Fitting a helical minibinder to a DUF1579 domain-containing protein

The chemical problem at this site is how to cover a mixed surface with fairly rigid helices. The target, a DUF1579 domain-containing protein from Alphaproteobacteria, presents aromatic rings and methionines among loops rich in proline and glycine. A binder has to bury those greasy groups while accommodating exposed backbone and nearby charges.

The target sequence is: MTRQQAMARLQWMHGVWSGPASGTNPDRSRYAITQTERIGPMLGGDILVVEGRGYRDDGSTGFNAFAAISFNEDSQTYEMRAYAMGNAGTFPLTVNDHGYVWQIPAGPGYVTYTSTFDGRTFREVGVFSMQGIPPQQMFEMNLTRRGDTDWPGAGAVQP

The starting 92-residue minibinder is: DEEDEEEKEFLKKLKELLKEIEELLDELKKAAKDKEEAKKLLKEYEEVIKEFKDSIKKLENGGAGGFYMWLLQLLQYALIDSMKEFIKKLKE

A model of the two together, with the target as the first chain:
Amino acid sequence: MTRQQAMARLQWMHGVWSGPASGTNPDRSRYAITQTERIGPMLGGDILVVEGRGYRDDGSTGFNAFAAISFNEDSQTYEMRAYAMGNAGTFPLTVNDHGYVWQIPAGPGYVTYTSTFDGRTFREVGVFSMQGIPPQQMFEMNLTRRGDTDWPGAGAVQP
Amino acid sequence: DEEDEEEKEFLKKLKELLKEIEELLDELKKAAKDKEEAKKLLKEYEEVIKEFKDSIKKLENGGAGGFYMWLLQLLQYALIDSMKEFIKKLKE
């Protein structure tokens, strides 16, 4: 698969998205936020940029993240390079016909994020797992596309 | 600054939870004494706890951001719940 063919499989992600997100804090309390995602191509489509912002009811933000998704032609693998809350990492991304899957290792465990698109809803579910405990869902979001991606100040710099 | 203070509070909480986890491990060892069916899960807890210790030690020497610490805390609370349930089951 060429890089162009591989990145075309993620074209459904392009856009500005918003919708409810919720989950479970470590202390078992629940949270609910409005999640937004701004997703679009950069470097002529060599990468897909993802900017996520979570909004609490009072309008403040939290759980903000930035990522770039790319495809390595030599290894034939997708990669997500992500930045959130002072952390950065590179994670394998497994793309399928309905979305993608990626994982964040954390100490003895993992959080697996599964994203799907059914033609209307961009859904992501986070499940943590660790030896000695059953897997448990800790995060869910369901987003609807609001329009085309329009990067503020993102136009090409002219010579 | 404020971000440095938040990371210090996260790290403090991770250490407090690790102490609670170690106390639960001691209680679990007592409750599981001479119970063959408990040996596998006890070994799994010991391995997981060692990994928590290693992770927290690394954070003491060069902190990660708050999201990583939030994930570790999430896993610690889940482990605490699991250990408490297992101890309760063994005492029944």
């Amino acid at each position: 698969m060429t890089r162009q063919q591989a990145m075309a499989r993620l074209q459904w992600m392009h856009g500005v998205w918003s919708g409810p997100a919720s989950g479970t804090n470590p202390d078992r309390s629940r949270y609910a936020i409005t999640q937004t995602e701004r997703i679009g191509p950069m470097l002529g489509g060599d990468i897909l940029v993802v900017e996520g912002r979570g909004y609490r009811d009072d309008g403040s933000t939290g759980f903000n993240a930035f990522a770039a998704i790319s495809f390595n032609e030599d290894s034939q693998t997708y990669e997500m390079r992500a930045y959130a809350m002072g952390n950065a990492g590179t994670f394998p991304l497994t793309v399928n016909d309905h979305g993608y899957v990626w994982q964040i290792p954390a100490g003895p465990g993992y959080v697996t994020y599964t994203s799907t698109f059914d033609g209307r809803t961009f859904r992501e579910v986070g499940v943590f797992s660790m030896q000695g405990i059953p897997p448990q869902q800790m995060f869910e979001m369901n987003l609807t596309r609001r329009g085309d991606t329009d990067w503020p100040g993102a136009g090409a710099v002219q010579p | 600054d404020e971000e440095d203070e938040e990371e210090k509070e996260f790290l403090k909480k991770l250490k407090e939870l690790l102490k609670e986890i170690e106390e639960l491990l001691d209680e679990l060892k007592k409750a599981a004494k001479d119970k063959e069916e408990a040996k596998k899960l006890l070994k799994e807890y010991e391995e997981v706890i060692k990994e928590f210790k290693d992770s927290i030690k690394k954070l003491e020497n060069g902190g990660a951001g708050g999201f990583y610490m939030w994930l570790l805390q999430l896993l610690q609370y889940a482990l605490i719940d699991s250990m408490k349930e297992f101890i309760k089951k063994l005492k029944e």

All structures here are modeled, so read every effect on binding as a prediction, not a measurement.

Binder helix 3 makes most of the starting interface, while helix 2 meets the target loops around Pro108 and Met130. Each step is compared with the baseline, meaning the best design so far.

Step 1 is Ile21Leu/Phe67Tyr, and its predicted effect on binding is neutral. Binder position 21, in helix 1, has no lasting target contact with either side chain. In helix 3, Tyr67 stays against target Met85 and trades contact with Ile104 for a hydrogen bond to Tyr113, possibly an even exchange. Neither mutation is kept.

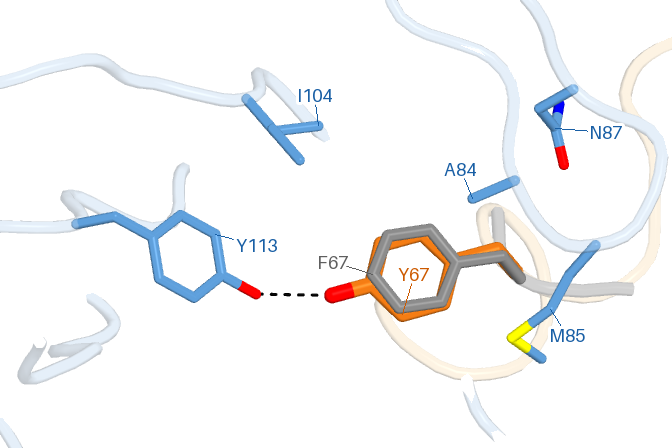
Phe67Tyr near target Met85, Ile104 and Tyr113, with the old side chain gray, the new one orange and target residues blue. Throughout, dashed lines are the polar contacts of just the one model drawn; the description keeps to bonds found in a majority of the models.

In step 2, the Ala64Arg/Leu75Val variant, the modeled interaction is weakened. Binder loop residue 64 only grazes target Asn87 either way. Val75 still meets target Ala106, Phe128 and Met130, but swaps Gly109 for Pro108, and binder Phe52 leaves Met130. A short, branched valine may fill this space poorly, though its effect isn't isolated.

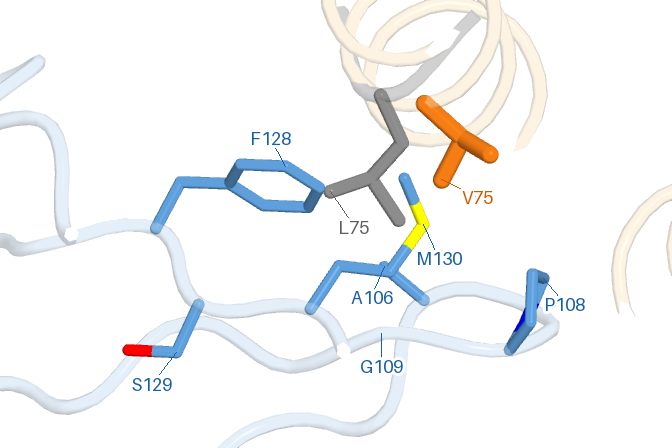
Leu75Val among target Ala106, Pro108, Gly109, Phe128 and Met130.

Step 3 alters the binder by Glu51Gln/Leu79Val, and its predicted grip is greatly loosened. Position 51 still rests on target Pro108, and position 79 on Met130. Elsewhere, binder Phe52 loses Met130 and Ser82 loses its hydrogen bond to the target's Gly132 backbone. The helices may settle differently, but these contacts hardly explain so large a loss.

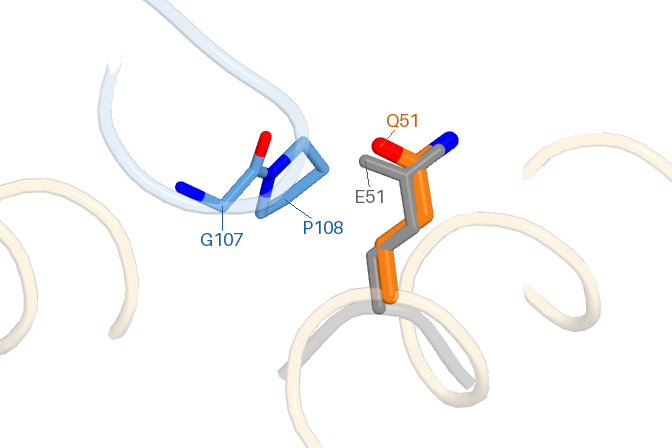
Glu51Gln beside target Gly107 and Pro108.

The Glu44Ile/Val48Lys/Phe67Tyr variant of step 4 is expected to bind about as well as the baseline. On helix 2, both new residues keep their target partners: Gln131 for Ile44, and Pro108, Met130 and Gln131 for Lys48. Tyr67 again hydrogen-bonds to target Tyr113. Binder Leu79 gains target Ile133 while Leu75 loses Met130, so gains and losses may cancel. The baseline stays.

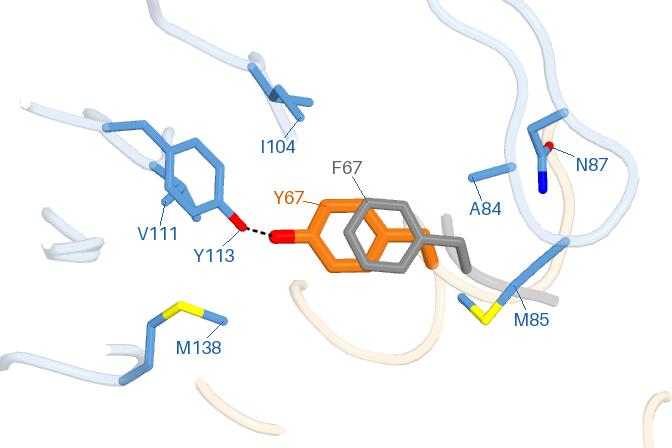
Phe67Tyr with target Met85, Ile104, Val111 and Tyr113.

Step 5, Glu47Asp/Leu74Ile/Asp81Ser, is a drop: it is predicted to bind far worse. The shorter Asp47 loses the hydrogen bond to target Gln131. Ile74 keeps target Pro26 and Phe128 but misses Met138, and uncharged Ser81 cannot maintain the salt bridge to target Arg28. Any of these losses could contribute.

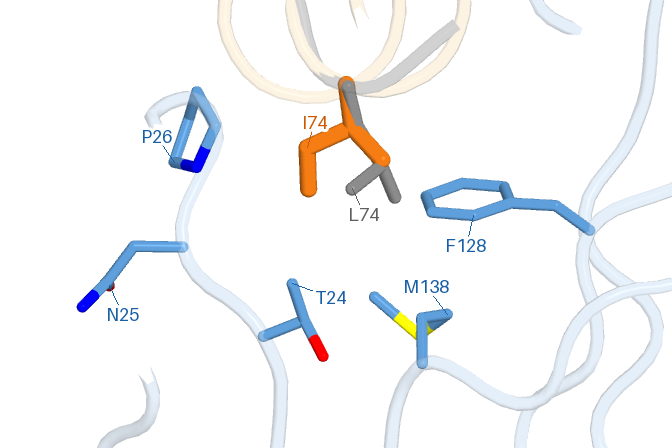
Leu74Ile with target Pro26, Phe128 and Met138.

In step 6, the computed effect of Glu51Lys/Ala78Gly on binding is a large reduction. In the baseline, Glu51 lies against target Pro108 and Ala78 against Phe128. The variant cannot be placed reliably, so its contacts are unknown. Glycine removes a methyl group and tends to destabilize helices, but the charge reversal could also matter.

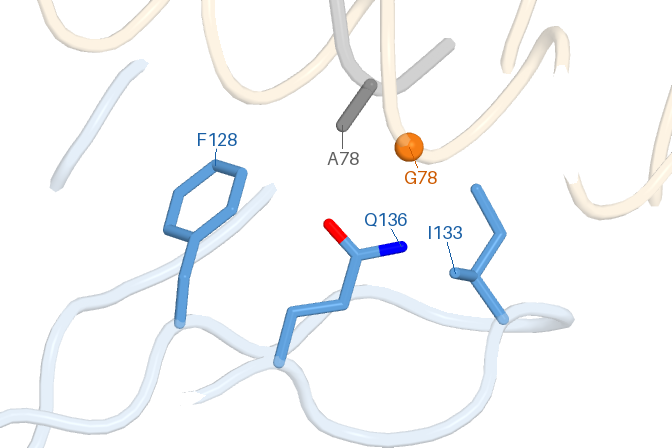
Ala78Gly near target Phe128, Ile133 and Gln136.

In step 7, the Val48Met/Leu72Val variant, the predicted interaction is weakened. Met48 holds target Pro108 and Met130 but gives up Gln131, while Val72 stays on Ala106. Binder Tyr68 loses its hydrogen bond to the target's Gly107 backbone, and Leu71 comes off Ala106. The altered shapes perhaps disturb the fit along that loop.

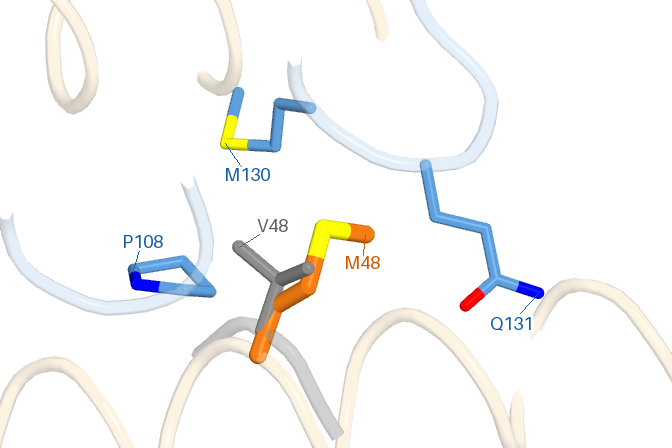
Val48Met beside target Pro108, Met130 and Gln131.

Step 8 changes helix 3 by Gln73Lys/Leu79Phe/Asp81Gly, and the modeled grip is loosened severely. The original residues meet target Pro26, Met130 and Arg28, respectively. No trustworthy arrangement emerges for the variant. Glycine cannot form the salt bridge and phenylalanine might crowd its neighbors, but the cause remains uncertain.

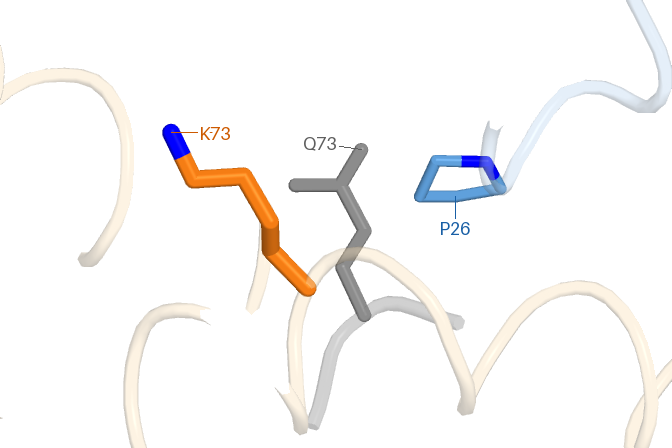
Gln73Lys near target Pro26, with the variant superimposed on the earlier design's pose.

The Glu44Ile/Leu75Met variant of step 9 is expected to bind more avidly than the baseline. Ile44 lies against target Gln131, as the glutamate does. Met75 retains target Ala106, Gly109, Phe128 and Met130 and also reaches Tyr110, although binder Leu79 eases off Met130 and Ser82 loses its hydrogen bond. Flexible, unbranched methionine plausibly follows this surface better than leucine or valine, but neither mutation is tested alone. Both enter the new baseline.

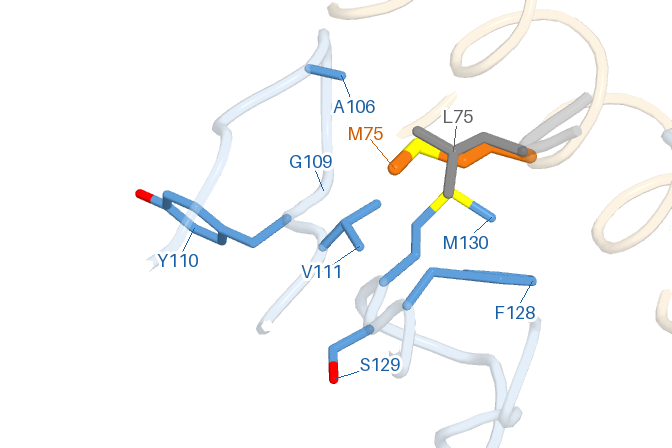
Leu75Met among target Ala106, Gly109, Tyr110, Phe128 and Met130.

Judged against that baseline, the predicted effect of step 10, Phe67Met/Leu74Asn, is a reduction in binding. Binder Phe67 now sits against target Phe63, and Met67 does likewise. Asn74 keeps target Pro26 but loses Phe128 and Met138. A polar amide probably suits this greasy patch poorly.

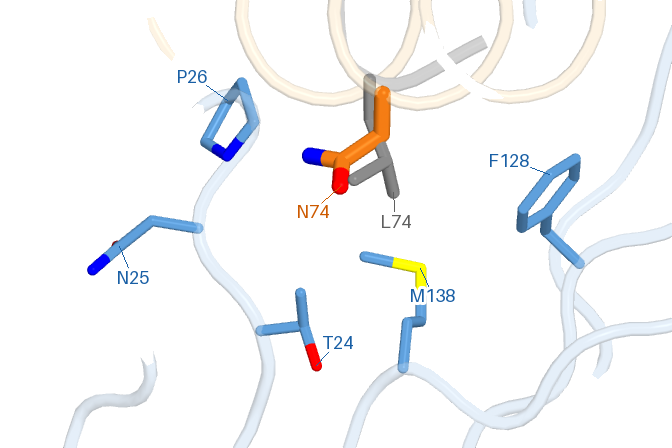
Leu74Asn with target Pro26, Phe128 and Met138.

In step 11, the Val48Arg/Phe67Tyr variant, the computed interaction is weakened. Arg48 keeps valine's partners and adds a hydrogen bond to target Gln131. Tyr67 moves from target Phe63 to Met85, hydrogen-bonding to Tyr113 and, through its backbone, to Asn87. The contacts alone don't explain the decline. New hydrogen bonds may simply fail to repay the cost of taking polar groups out of water.

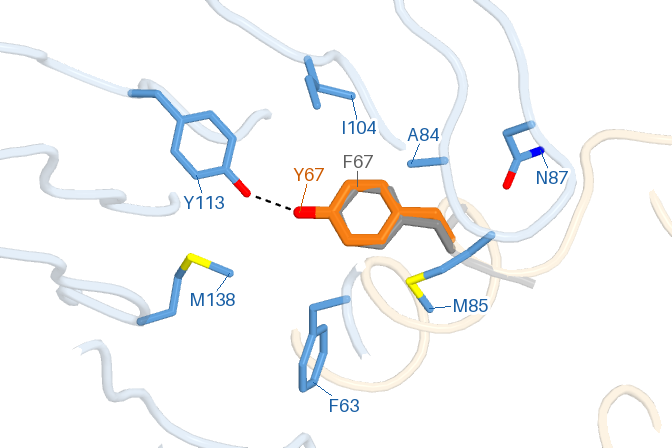
Phe67Tyr among target Phe63, Met85, Asn87 and Tyr113.

Step 12 alters the binder by Phe67Met/Leu72Asp, which loosens its predicted grip. Met67 leaves target Phe63 and only brushes Asn87. Asp72 exchanges leucine's contact with target Ala106 for a hydrogen bond to the Gly107 backbone, while binder Tyr68 loses its own bond there. The binder seems to surrender nonpolar contact merely to swap hydrogen-bond partners.

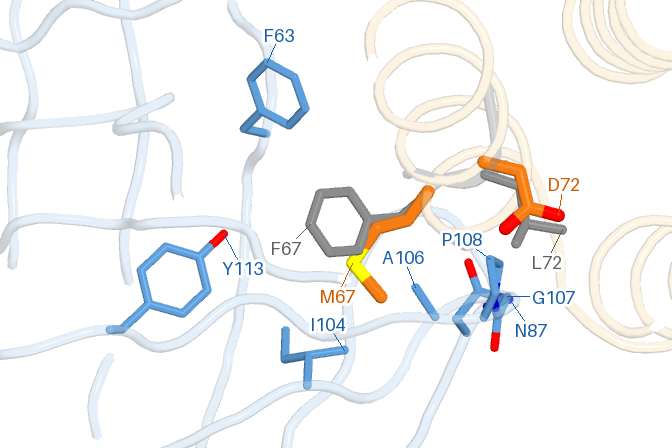
Phe67Met and Leu72Asp with target Phe63, Asn87, Ala106 and Gly107.

The Ile44Tyr/Leu74Ile variant of step 13 is expected to bind far less avidly than the baseline. Tyr44 remains on target Gln131. Ile74 keeps target Pro26 and Phe128 and picks up Asn25, but again loses Met138. Each replacement of Leu74 shares that loss, suggesting that leucine's reach matters, although other mutations always come along.

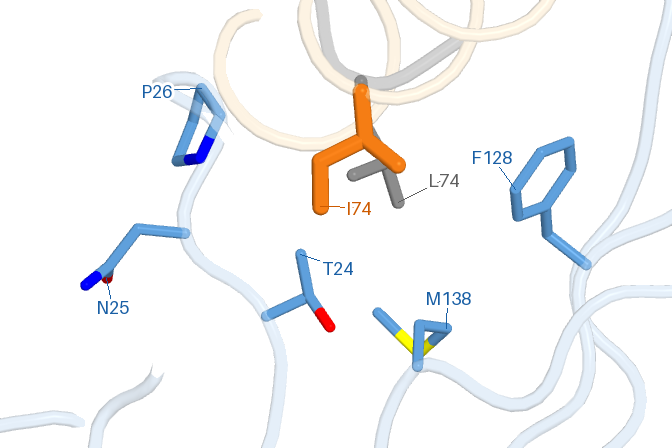
Leu74Ile beside target Asn25, Pro26, Phe128 and Met138.

Step 14, Phe52Ser/Gly65Thr/Leu79Glu, is one to drop, with far worse predicted binding. In the baseline, Phe52 covers target Pro108 and Met130, the Gly65 backbone hydrogen-bonds to target Asn87, and Leu79 skims Met130 and Ile133. The variant's placement is too uncertain to read contacts from. Polar replacements may spoil the hydrophobic face, and threonine may restrict the binder's loop.

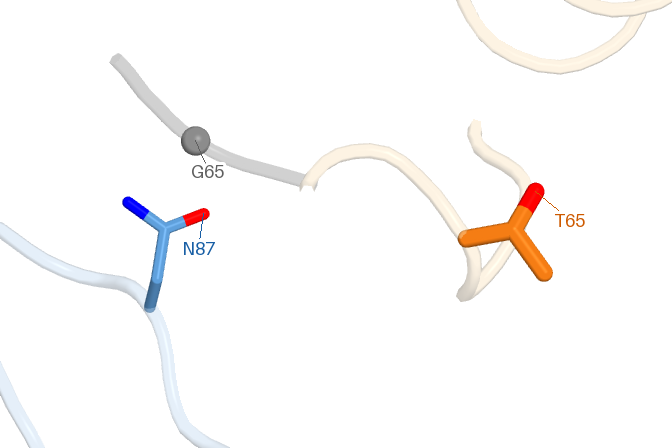
Gly65Thr near target Asn87, with the variant overlaid on the earlier design's pose.

In step 15, the predicted effect of Phe10Arg/Tyr45Trp/Leu71Val on binding is an improvement. Neither Phe10 nor Tyr45 engages the target consistently. Arg10, in helix 1, just grazes target Pro26, whereas Trp45, in helix 2, lies on Gly132 and hydrogen-bonds to its backbone. Val71 keeps target Ala106 and Val111 and adds Met138, while binder Phe67 gains Val111 and Tyr113. Glycine's exposed backbone may suit a broad indole, and the smaller valine may let its neighbors settle closer. The credit cannot be divided, and all three mutations are carried forward.

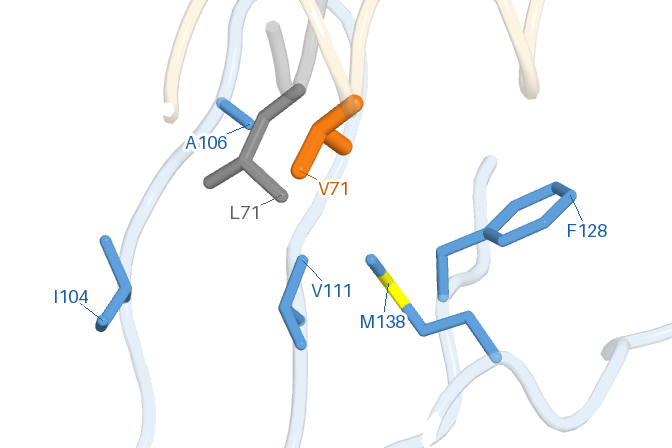
Leu71Val among target Ala106, Val111 and Met138.

In step 16, the Ala64Thr/Trp70Phe/Ala78Asn variant, the modeled interaction is weakened. Thr64 turns a glancing contact into a hydrogen bond to the target's Gly86 backbone, and Asn78 adds one to target Arg28 while staying on Phe128. Phe70 gains target Met138, but loses Tyr31, Phe63, Met85 and tryptophan's hydrogen bond to the Thr24 backbone. The smaller ring probably costs more than the new bonds return, and the variant is set aside.

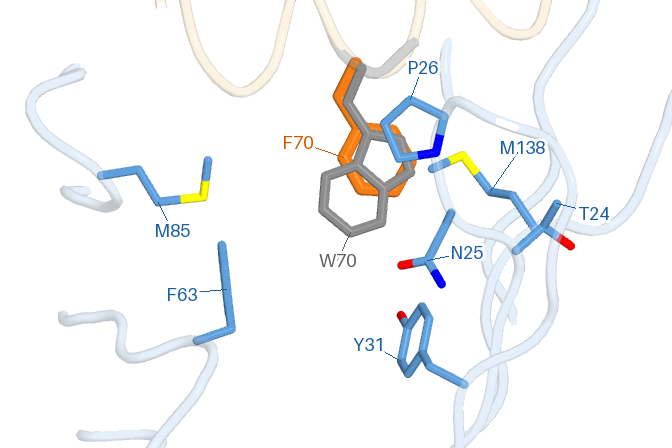
Trp70Phe with target Thr24, Tyr31, Phe63, Met85 and Met138.

The best design overall comes from step 15. It carries Phe10Arg/Glu44Ile/Tyr45Trp/Leu71Val/Leu75Met and is predicted to bind far better than the start, with a confidently modeled interface.

Its sequence is: DEEDEEEKERLKKLKELLKEIEELLDELKKAAKDKEEAKKLLKIWEEVIKEFKDSIKKLENGGAGGFYMWVLQLMQYALIDSMKEFIKKLKE

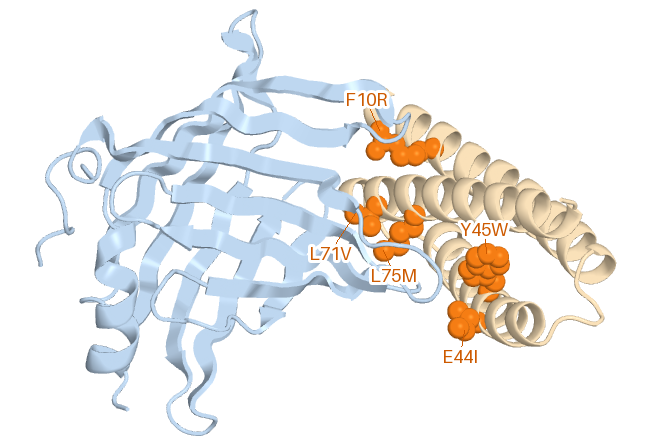
The whole final complex, with the target pale blue, the binder pale orange and side chains that differ from the start as orange spheres.

For this target, the predictions favor a closely fitted hydrophobic face on binder helix 3. That means aromatic Phe67 and Trp70 toward target Met85, compact Val71 by Val111, Leu74 reaching Met138, and flexible Met75 and small Ala78 on Phe128. Binder Val48, Phe52 and Leu79 give target Met130 nonpolar cover, while Ile44 and Trp45 follow the adjoining loop. The favored polar contacts include hydrogen bonds from binder Trp45, Tyr68 and Trp70 to the target backbone, and the salt bridge from Asp81 to target Arg28.

Because the mutations come in groups, the warnings are tentative. The predictions disfavor replacing binder Leu74 or Asp81, shrinking position 70 or 75, putting glycine into helix 3, and making position 52, 72 or 79 polar. They also argue against gaining a hydrogen bond at the expense of nonpolar fit.